# Editing an antibody Fv against an ABM domain-containing protein from Porticoccaceae

Target (residues unprefixed below): MIIRLFKAKIHPGKLNSWEEKVEKFSIPWLKEQEGLLEYYPGKPLSDQSRVYSMLSLWESIEVLKKAVGEDWEQVVLLEDEASLVEEASVEHFEFFGAPPAWLDSEA

Starting Fv (heavy chain H:, light chain L:, each numbered sequentially): VH: EVQLVESGGGLVQPGGSLRLSCAASGFTISRYNMDWVRQAPGKGLEWVADVDRRSGRAIYNQRFKGRFTLSVDRSKNTLYLQMNSLRAEDTAVYYCARHKGLSELHLYWGQGTLVTVSS VL: DIQMTQSPSSLSASVGDRVTITCKASQDIYYYLAWYQQKPGKAPKLLIYSAARLETGVPSRFSGSGSGTDFTLTISSLQPEDFATYYCQQYDNYPLTFGQGTKVEIK

Co-folded model of the target and the binder:
């Protein structure tokens, strides 16, 4: 299982536009992806940070590549996202903890 | 290969009970939201209930007024539908379905099991 | 509950015809609409989701359009294997609801 952490710092004055895009477009698209196991959208605790996150859990790297493309380790922004985003990053981790019981039926 | 196989349908009298089973293969049933959809003979599709994969709690169509209970046995990779106080209008083919990813879309369907409620 | 109304309830068409089926929601469901095909004695098959996105393996002669309350499924050139009943489904809110179906018959 692969953890993907996406972060985006949003231009001042664009936070509401970003939140609307996440709710209306990004989350519905993400939910449609086969092999997505979990997703947790985050917004900043303080407007000073302006950093939003999407923490997601994926079945495998192969599944993740099918969803986001062969350049899965790189930030890829849609055209209408690029105008809202000041900077972005993505990091990936192997899930190494004990999985919740609902994730593992053969343990 | 994802497969869903329903069983447990049959003839039952009004007021009776029946438990339907949906055996899943090719995926871990607790990783996806699952639901039941029914179709009365010659009629359209009607959503019955789904189960949240994390909590095991279900959301039901209110039309069934608590007569139906959805549950999951993770050790058998099987979804169940317990139907109580059955009525003639419950006569239908009952389909088990797995959602597309985490959406509310029905990507994989079983072939259905027929429930006939008749005296 | 969100009511889904399909038109027509049935139609007769010839191979090669352009077929159009409409679906109307009783309230704004944005683009959270799917189309299913069902052949006699078979389970439904997902054709289109998010109003206009084709599911993997669905022929390109199928297309969907619309948003809000009015949606359309189009088959650009009807093939022998397309004689079936078609259902729309909304997935904006619970309970999930289907249209009553449109039966496409050979003329």
């Amino acid at each position: 299982m692969i953890i993907r952490l996406f972060k985006a710092k949003i231009h001042p004055g664009k936070l509401n536009s970003w939140e609307e895009k996440v709710e209306k477009f990004s989350i519905p698209w993400l939910k449609e992806q086969e092999g997505l196991l979990e997703y947790y959208p985050g917004k900043p605790l303080s407007d000073q940070s302006r950093v939003y996150s999407m923490l997601s859990l994926w079945e495998s790297i192969e599944v993740l590549k099918k969803a986001v493309g062969e350049d899965w380790e790189q930030v890829v922004l849609l055209e209408d996202e690029a105008s809202l985003v000041e900077e972005a990053s993505v990091e990936h981790f192997e899930f190494f903890g004990a999985p919740p019981a609902w994730l593992d039926s053969e343990a | 290969e994802v497969q869903l196989v329903e069983s447990g349908g049959g003839l039952v009298q009004p007021g009776g009970s029946l438990r339907l089973s949906c055996a899943a293969s090719g995926f871990t049933i607790s990783r996806y939201n699952m639901d039941w959809v029914r179709q009365a003979p010659g009629k359209g599709l009607e959503w019955v209930a789904d189960v949240d994969r994390r909590s095991g709690r279900a959301i039901y169509n209110q039309r069934f007024k608590g007569r139906f209970t959805l549950s999951v046995d993770r050790s058998k990779n099987t979804l169940y539908l317990q139907m109580n106080s059955l009525r003639a209008e419950d006569t239908a083919v009952y389909y088990c379905a797995r959602h597309k990813g985490l959406s509310e879309l029905h990507l994989y369907w079983g072939q259905g099991t027929l429930v006939t409620v008749s005296s | 509950d969100i009511q889904m109304t399909q038109s027509p309830s049935s139609l007769s068409a010839s191979v090669g015809d352009r077929v159009t089926i409409t679906c109307k929601a009783s309230q704004d469901i944005y683009y959270y609409l799917a189309w299913y095909q069902q052949k006699p004695g078979k389970a439904p098959k997902l054709l289109i989701y998010s109003a206009a996105r084709l599911e993997t393996g669905v022929p390109s002669r199928f297309s969907g359009s619309g948003s809000g309350t009015d949606f359309t499924l189009t088959i650009s050139s009807l093939q022998p294997e397309d004689f079936a009943t078609y259902y729309c489904q909304q997935y904006d809110n619970y309970p999930l609801t289907f249209g009553q179906g449109t039966k496409v018959e050979i003329k």

All structures and effects described here came from computational prediction, not measurement.

## H:p.Glu104Asn + L:p.Ser50Thr

Predicted affinity was essentially unchanged, and the starting design remained the parent sequence. In CDR-H3, H:Glu104 had formed a salt bridge with the target's helical Lys31, whereas neutral asparagine found no steady partner. In CDR-L2, threonine preserved the hydroxyl and its hydrogen bond to Glu32. The salt bridge appeared dispensable here.

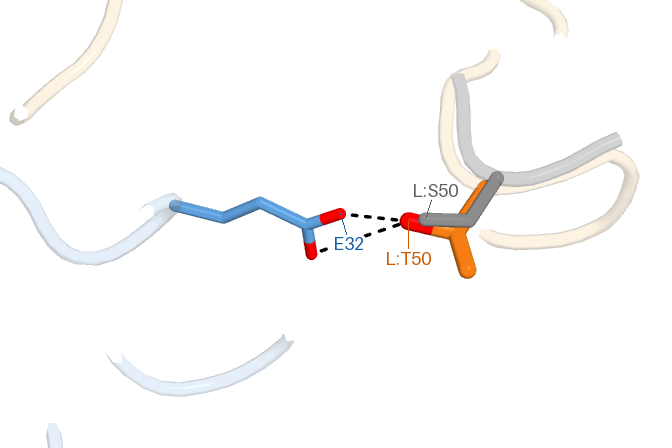
L:p.Ser50Thr beside target Glu32, with the old side chain gray, the new one orange and target residues blue. The close-ups each come from a single predicted structure, whose polar contacts are dashed; the text goes by what most predictions agree on, which may be fewer bonds.

## H:p.Arg98Lys + H:p.Leu102Asp + H:p.Leu107Phe

These CDR-H3 edits were predicted to diminish binding and were dropped. H:Leu102 had nestled against Lys31, Leu36 and Tyr39, while H:Arg98 and H:Leu107 met Glu34. The variant could not be placed reliably. A carboxylate in leucine's largely nonpolar site was a plausible cause, although the other edits may have contributed.

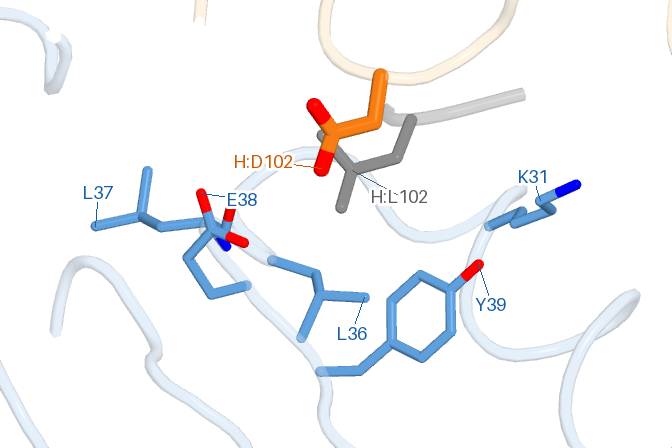
H:p.Leu102Asp with target Lys31, Leu36 and Tyr39.

## H:p.Thr28Leu + H:p.Arg98His + H:p.Leu102Gln + L:p.Tyr31Lys

Predicted affinity fell sharply, leaving no dependable pose and no change of parent sequence. H:Leu102 again became polar, and mostly neutral histidine replaced the arginine paired with Glu34. The CDR-H1 contact with Ser105 and the CDR-L1 hydrogen bond to the Lys24 backbone were also at stake, so blame could not be assigned.

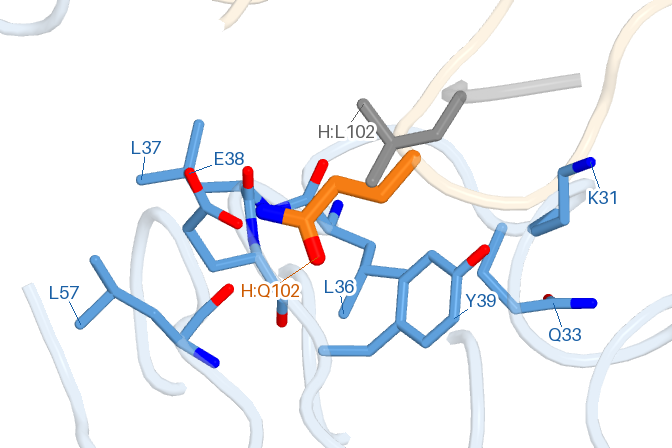
H:p.Leu102Gln laid onto the earlier design's pose, near target Lys31, Leu36 and Tyr39.

## H:p.Arg31Ser + H:p.Arg54Ser + H:p.Gly101Ser + L:p.Tyr32Ser

This variant was far less likely to bind, by the model, and was discarded without a convincing pose. H:Arg31 in CDR-H1 had paired with Glu59, and H:Arg54 in CDR-H2 with Glu38. Serine offered neither their charge nor their reach, and also replaced the L:Tyr32 ring resting on Pro28. Those combined losses probably mattered more than the edit at H:Gly101, which had only grazed the target.

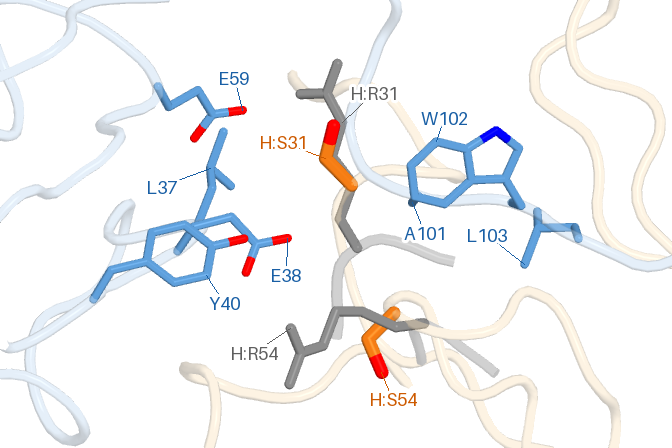
H:p.Arg31Ser + H:p.Arg54Ser with target Glu38, Glu59, Trp102 and Leu103.

## H:p.Thr28Ile + H:p.Arg31Tyr + H:p.Leu102Met + L:p.Tyr49Met

Binding was predicted to stay about level, so the parent sequence stood. H:Tyr31 gave up the Glu59 salt bridge but still covered Leu37 and Leu103, and H:Met102 retained leucine's contacts while adding Glu38. H:Ile28 and framework L:Met49 kept their respective partners, Ser105 and Glu32. Elsewhere, L:Arg53 gained a salt bridge to Glu32 and H:Ser30 stopped packing against Trp102. Side chains that preserved nonpolar packing seemed tolerated.

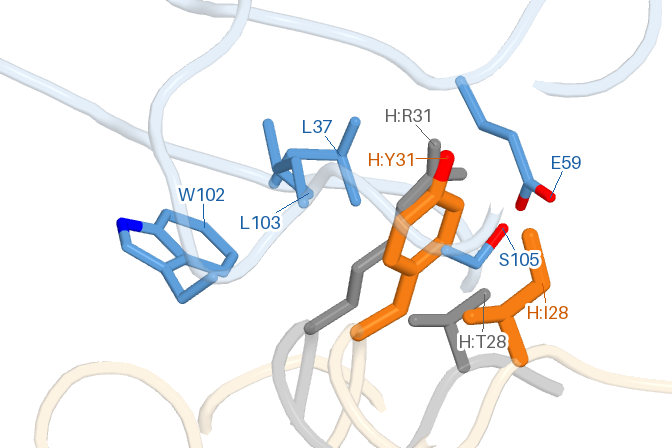
H:p.Arg31Tyr + H:p.Thr28Ile with target Leu37, Glu59, Leu103 and Ser105.

## H:p.Thr28Arg + H:p.Arg54Lys

Predicted affinity rose, and this variant became the parent sequence. Threonine had merely leaned on Ser105, but H:Arg28 reached along the target's acidic C-terminal tail, contacting Glu106 and forming a salt bridge with Asp104. H:Lys54 kept the Glu38 salt bridge and Trp102 packing, losing a hydrogen bond to Tyr40. The new charge pair was the likelier source of the gain, though neither edit was tested alone.

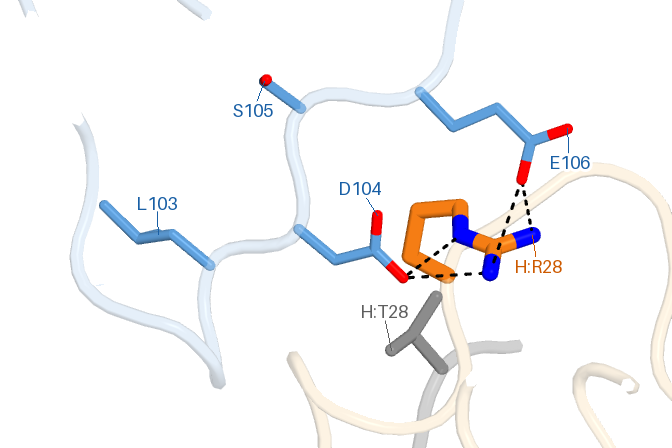
H:p.Thr28Arg with target Asp104, Ser105 and Glu106.

## H:p.Arg31His + H:p.Arg53Phe + H:p.Leu107Phe + L:p.Tyr49Phe

These edits were predicted to diminish binding severely and were not kept. H:Arg31 had paired with Glu59, while H:Arg53 in CDR-H2 had engaged Glu38 and the Leu37 backbone. Two further phenylalanines replaced residues lying against Glu34 and Glu32. No trustworthy complex emerged, possibly because two positive charges were withdrawn from an acidic surface at once.

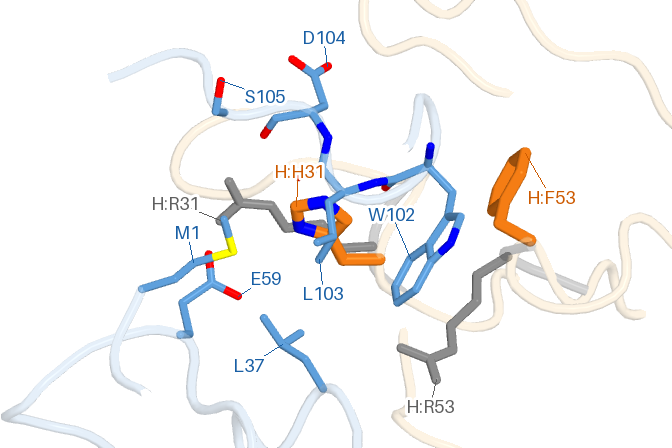
H:p.Arg31His + H:p.Arg53Phe laid onto the earlier design's pose, near target Leu37, Glu59 and Trp102.

## H:p.Ser30Trp + L:p.Thr56Glu

Predicted affinity fell steeply, and the parent sequence was retained. In CDR-H1, H:Ser30 had sat against Trp102 and hydrogen-bonded to its backbone. Tryptophan lay against Leu103 and Glu106 instead, and H:Arg31 lost its bond to the Asp104 backbone, suggesting that the bulky ring disturbed the fit to the tail. In CDR-L2, L:Glu56 touched Lys66 where threonine had lacked a partner, so added contacts did not guarantee improvement.

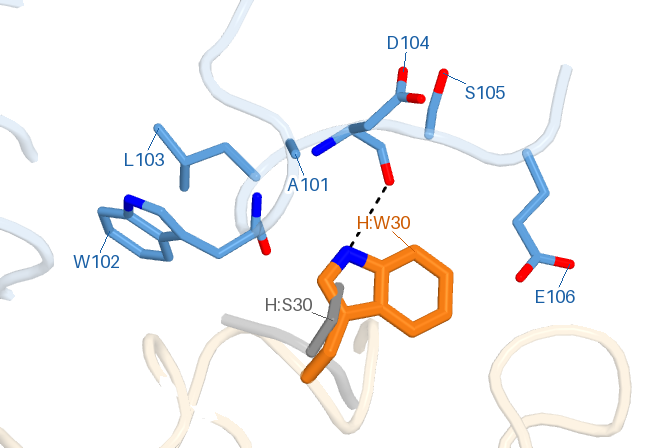
H:p.Ser30Trp with target Trp102, Leu103 and Glu106.

## H:p.Leu107Ala + L:p.Tyr31Leu + L:p.Tyr32Gln + L:p.Asp92Tyr

This combination was more likely to bind, by the model, and was adopted as the parent sequence. The two CDR-L1 tyrosines had by then only brushed the target. Their replacements met its helical surface, L:Leu31 on Phe25 and L:Gln32 on Pro28, while L:Tyr92 in CDR-L3 made a hydrogen bond to Lys24 that aspartate had not.

H:Ala107 relinquished Glu34, which gained a salt bridge from H:Lys100. H:Ser103 and H:Glu104 picked up contacts with Lys31, although H:Arg31 lost its bonds to the tail's backbone. The Fv seemed to have settled more snugly against the helix, with no single edit clearly responsible.

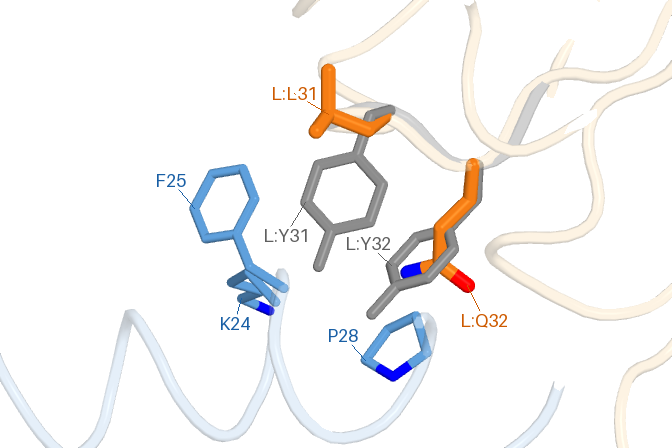
L:p.Tyr32Gln + L:p.Tyr31Leu with target Lys24, Phe25 and Pro28, the old binder laid onto the new pose.

## H:p.Ser30Asn + H:p.Arg31Leu + H:p.Lys100Ser + L:p.Tyr30Trp

The variant was much less likely to bind, by the model, and was set aside with its pose uncertain. It removed the charges that paired H:Arg31 with Glu59 and H:Lys100 with Glu34. It also enlarged H:Ser30 beside Trp102 and L:Tyr30 against Lys24 and Phe25. Lost charge pairing, crowding or both could have been responsible.

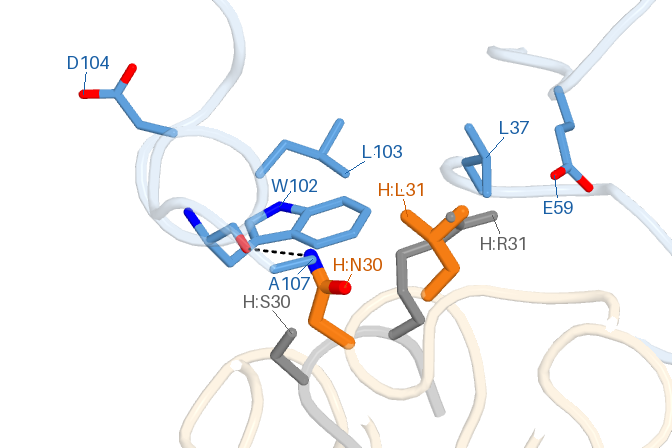
H:p.Arg31Leu + H:p.Ser30Asn with target Glu59, Trp102 and Leu103.

## H:p.Lys54Ser + H:p.Gly101Ser

Predicted affinity held roughly steady, as did the parent sequence. Unlike glycine, H:Ser101 in CDR-H3 hydrogen-bonded to the backbone of Lys31 and Gln33 and packed against Glu32. H:Ser54, however, lost the Glu38 salt bridge and scarcely reached Trp102. H:Arg31 gained contact with that tryptophan, and H:Arg98 lost its Glu34 salt bridge. Gains and losses may have cancelled.

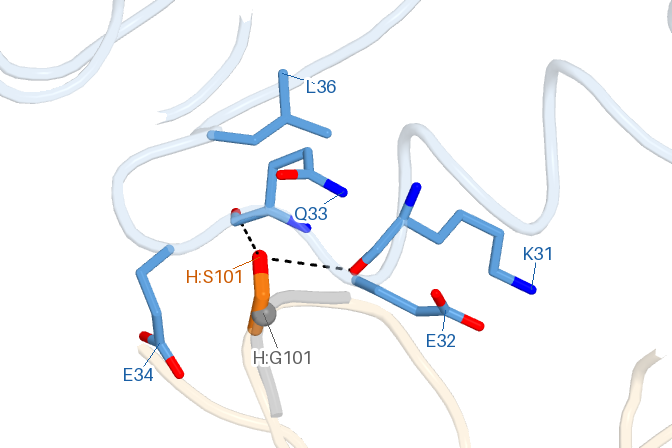
H:p.Gly101Ser with target Lys31, Glu32 and Gln33.

## H:p.Gly101Ala + H:p.Ser103Gly

These edits were predicted to leave binding much as it was and were not carried forward. H:Ala101 packed against Glu32 but had no hydroxyl to offer the target's backbone. H:Gly103 kept the main-chain hydrogen bond to Lys31 while losing serine's packing, and H:Leu105 lost touch with Glu32. At H:103, the backbone apparently mattered more than the side chain.

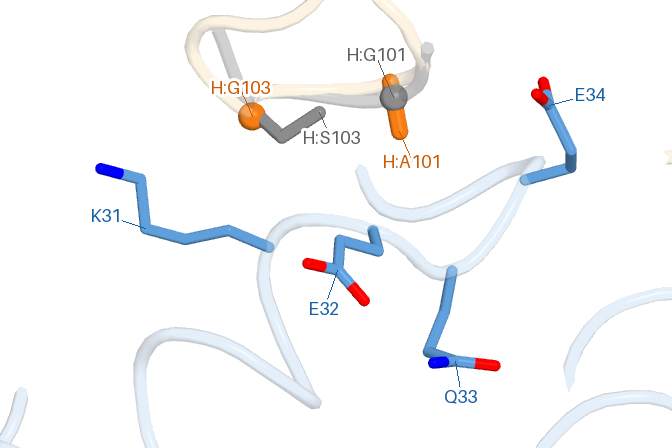
H:p.Gly101Ala + H:p.Ser103Gly with target Lys31 and Glu32.

## H:p.Arg98Ile + H:p.Ser103Pro + H:p.Tyr108Arg

A large fall in predicted affinity ruled out this CDR-H3 variant, whose placement was unreliable. Proline lacks an amide hydrogen and restricts the backbone, so it may have broken the main-chain bond between H:103 and Lys31. Isoleucine also removed the H:Arg98 charge paired with Glu34, a residue that H:Tyr108 had only skimmed.

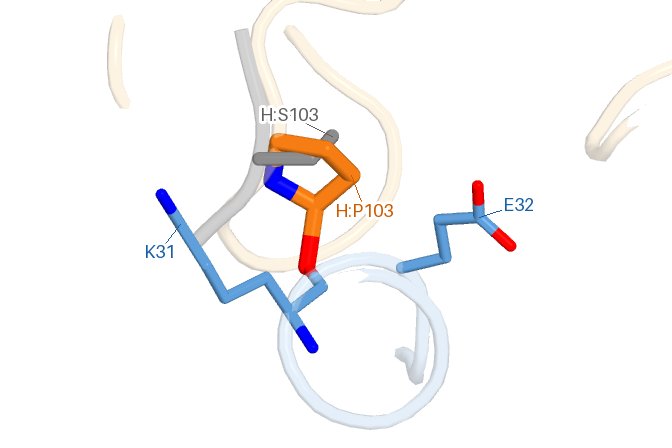
H:p.Ser103Pro with target Lys31 and Glu32.

## H:p.Leu102Arg + H:p.Glu104Ile + L:p.Arg53Lys + L:p.Tyr92Arg

Binding was predicted to diminish greatly, with no credible pose, and the parent sequence stayed. Arginine at H:102 would have brought positive charge beside Lys31 just as its salt-bridge partner, H:Glu104, disappeared. Another arginine replaced the tyrosine bonded to Lys24, so repulsion was plausible at both lysines. The CDR-L2 edit was conservative, at a residue hardly touching Trp29.

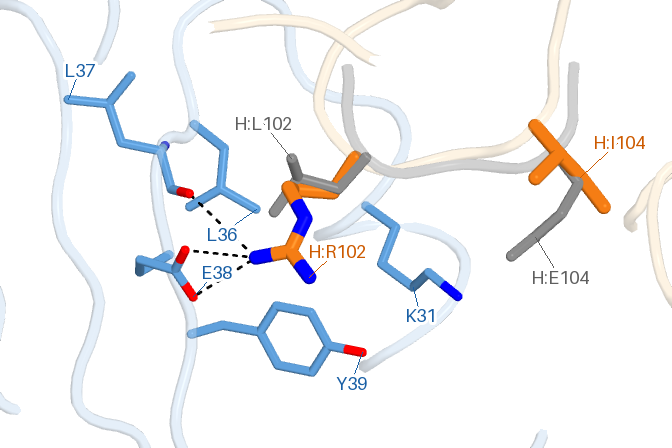
H:p.Leu102Arg + H:p.Glu104Ile with target Lys31, Leu36 and Tyr39.

## H:p.Ser55Asp + H:p.Gly101Ser + L:p.Ala52Ser

These edits were predicted to boost binding and were kept. H:Ser101 again bonded to the backbone of Lys31 and Gln33 and packed against Glu32, this time with H:Lys54 intact. Neither H:55 in CDR-H2 nor L:52 in CDR-L2 made steady target contact before or after. The contacts therefore pointed to H:Ser101, though indirect effects of the other edits remained possible.

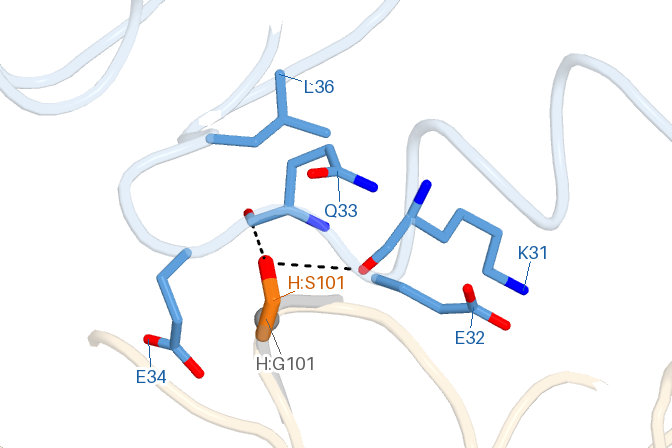
H:p.Gly101Ser with target Lys31, Glu32 and Gln33.

## The resulting design and the target's preferences

That variant was the best overall, with a confidently modelled interface and predicted affinity far above the starting design's. It carried H:p.Thr28Arg + H:p.Arg54Lys + H:p.Ser55Asp + H:p.Gly101Ser + H:p.Leu107Ala + L:p.Tyr31Leu + L:p.Tyr32Gln + L:p.Ala52Ser + L:p.Asp92Tyr.

Final sequence: VH: EVQLVESGGGLVQPGGSLRLSCAASGFRISRYNMDWVRQAPGKGLEWVADVDRKDGRAIYNQRFKGRFTLSVDRSKNTLYLQMNSLRAEDTAVYYCARHKSLSELHAYWGQGTLVTVSS VL: DIQMTQSPSSLSASVGDRVTITCKASQDIYLQLAWYQQKPGKAPKLLIYSASRLETGVPSRFSGSGSGTDFTLTISSLQPEDFATYYCQQYYNYPLTFGQGTKVEIK

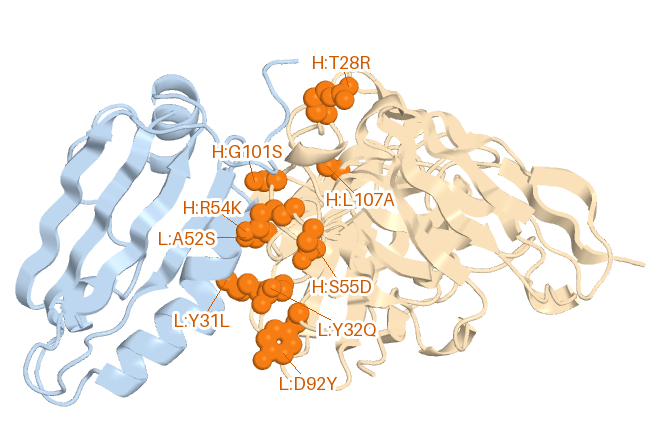
The whole final complex, target pale blue and binder pale orange, with side chains that differ from the start as orange spheres.

The predictions favored a CDR-H3 fitted closely around target Lys31, with serine at H:101 for backbone hydrogen bonds, leucine or methionine at H:102 against Leu36 and Tyr39, and serine or glycine at H:103. They also favored long basic side chains at H:28, H:31, H:53 and H:54, facing the region of Asp104, Glu59 and Glu38, although individual salt bridges could be spared. On the light chain, the preferred set was uncharged: L:Tyr30 and L:Leu31 on Phe25, L:Gln32 on Pro28, L:Tyr49 and L:Tyr91 at Glu32, and L:Tyr92 bonded to Lys24.

The disfavored variants carried polar or charged residues at H:102, proline at H:103 or larger residues at H:30, or lost several basic side chains together. Each of those changes came with other edits, so the reasons for avoiding them remained inferences.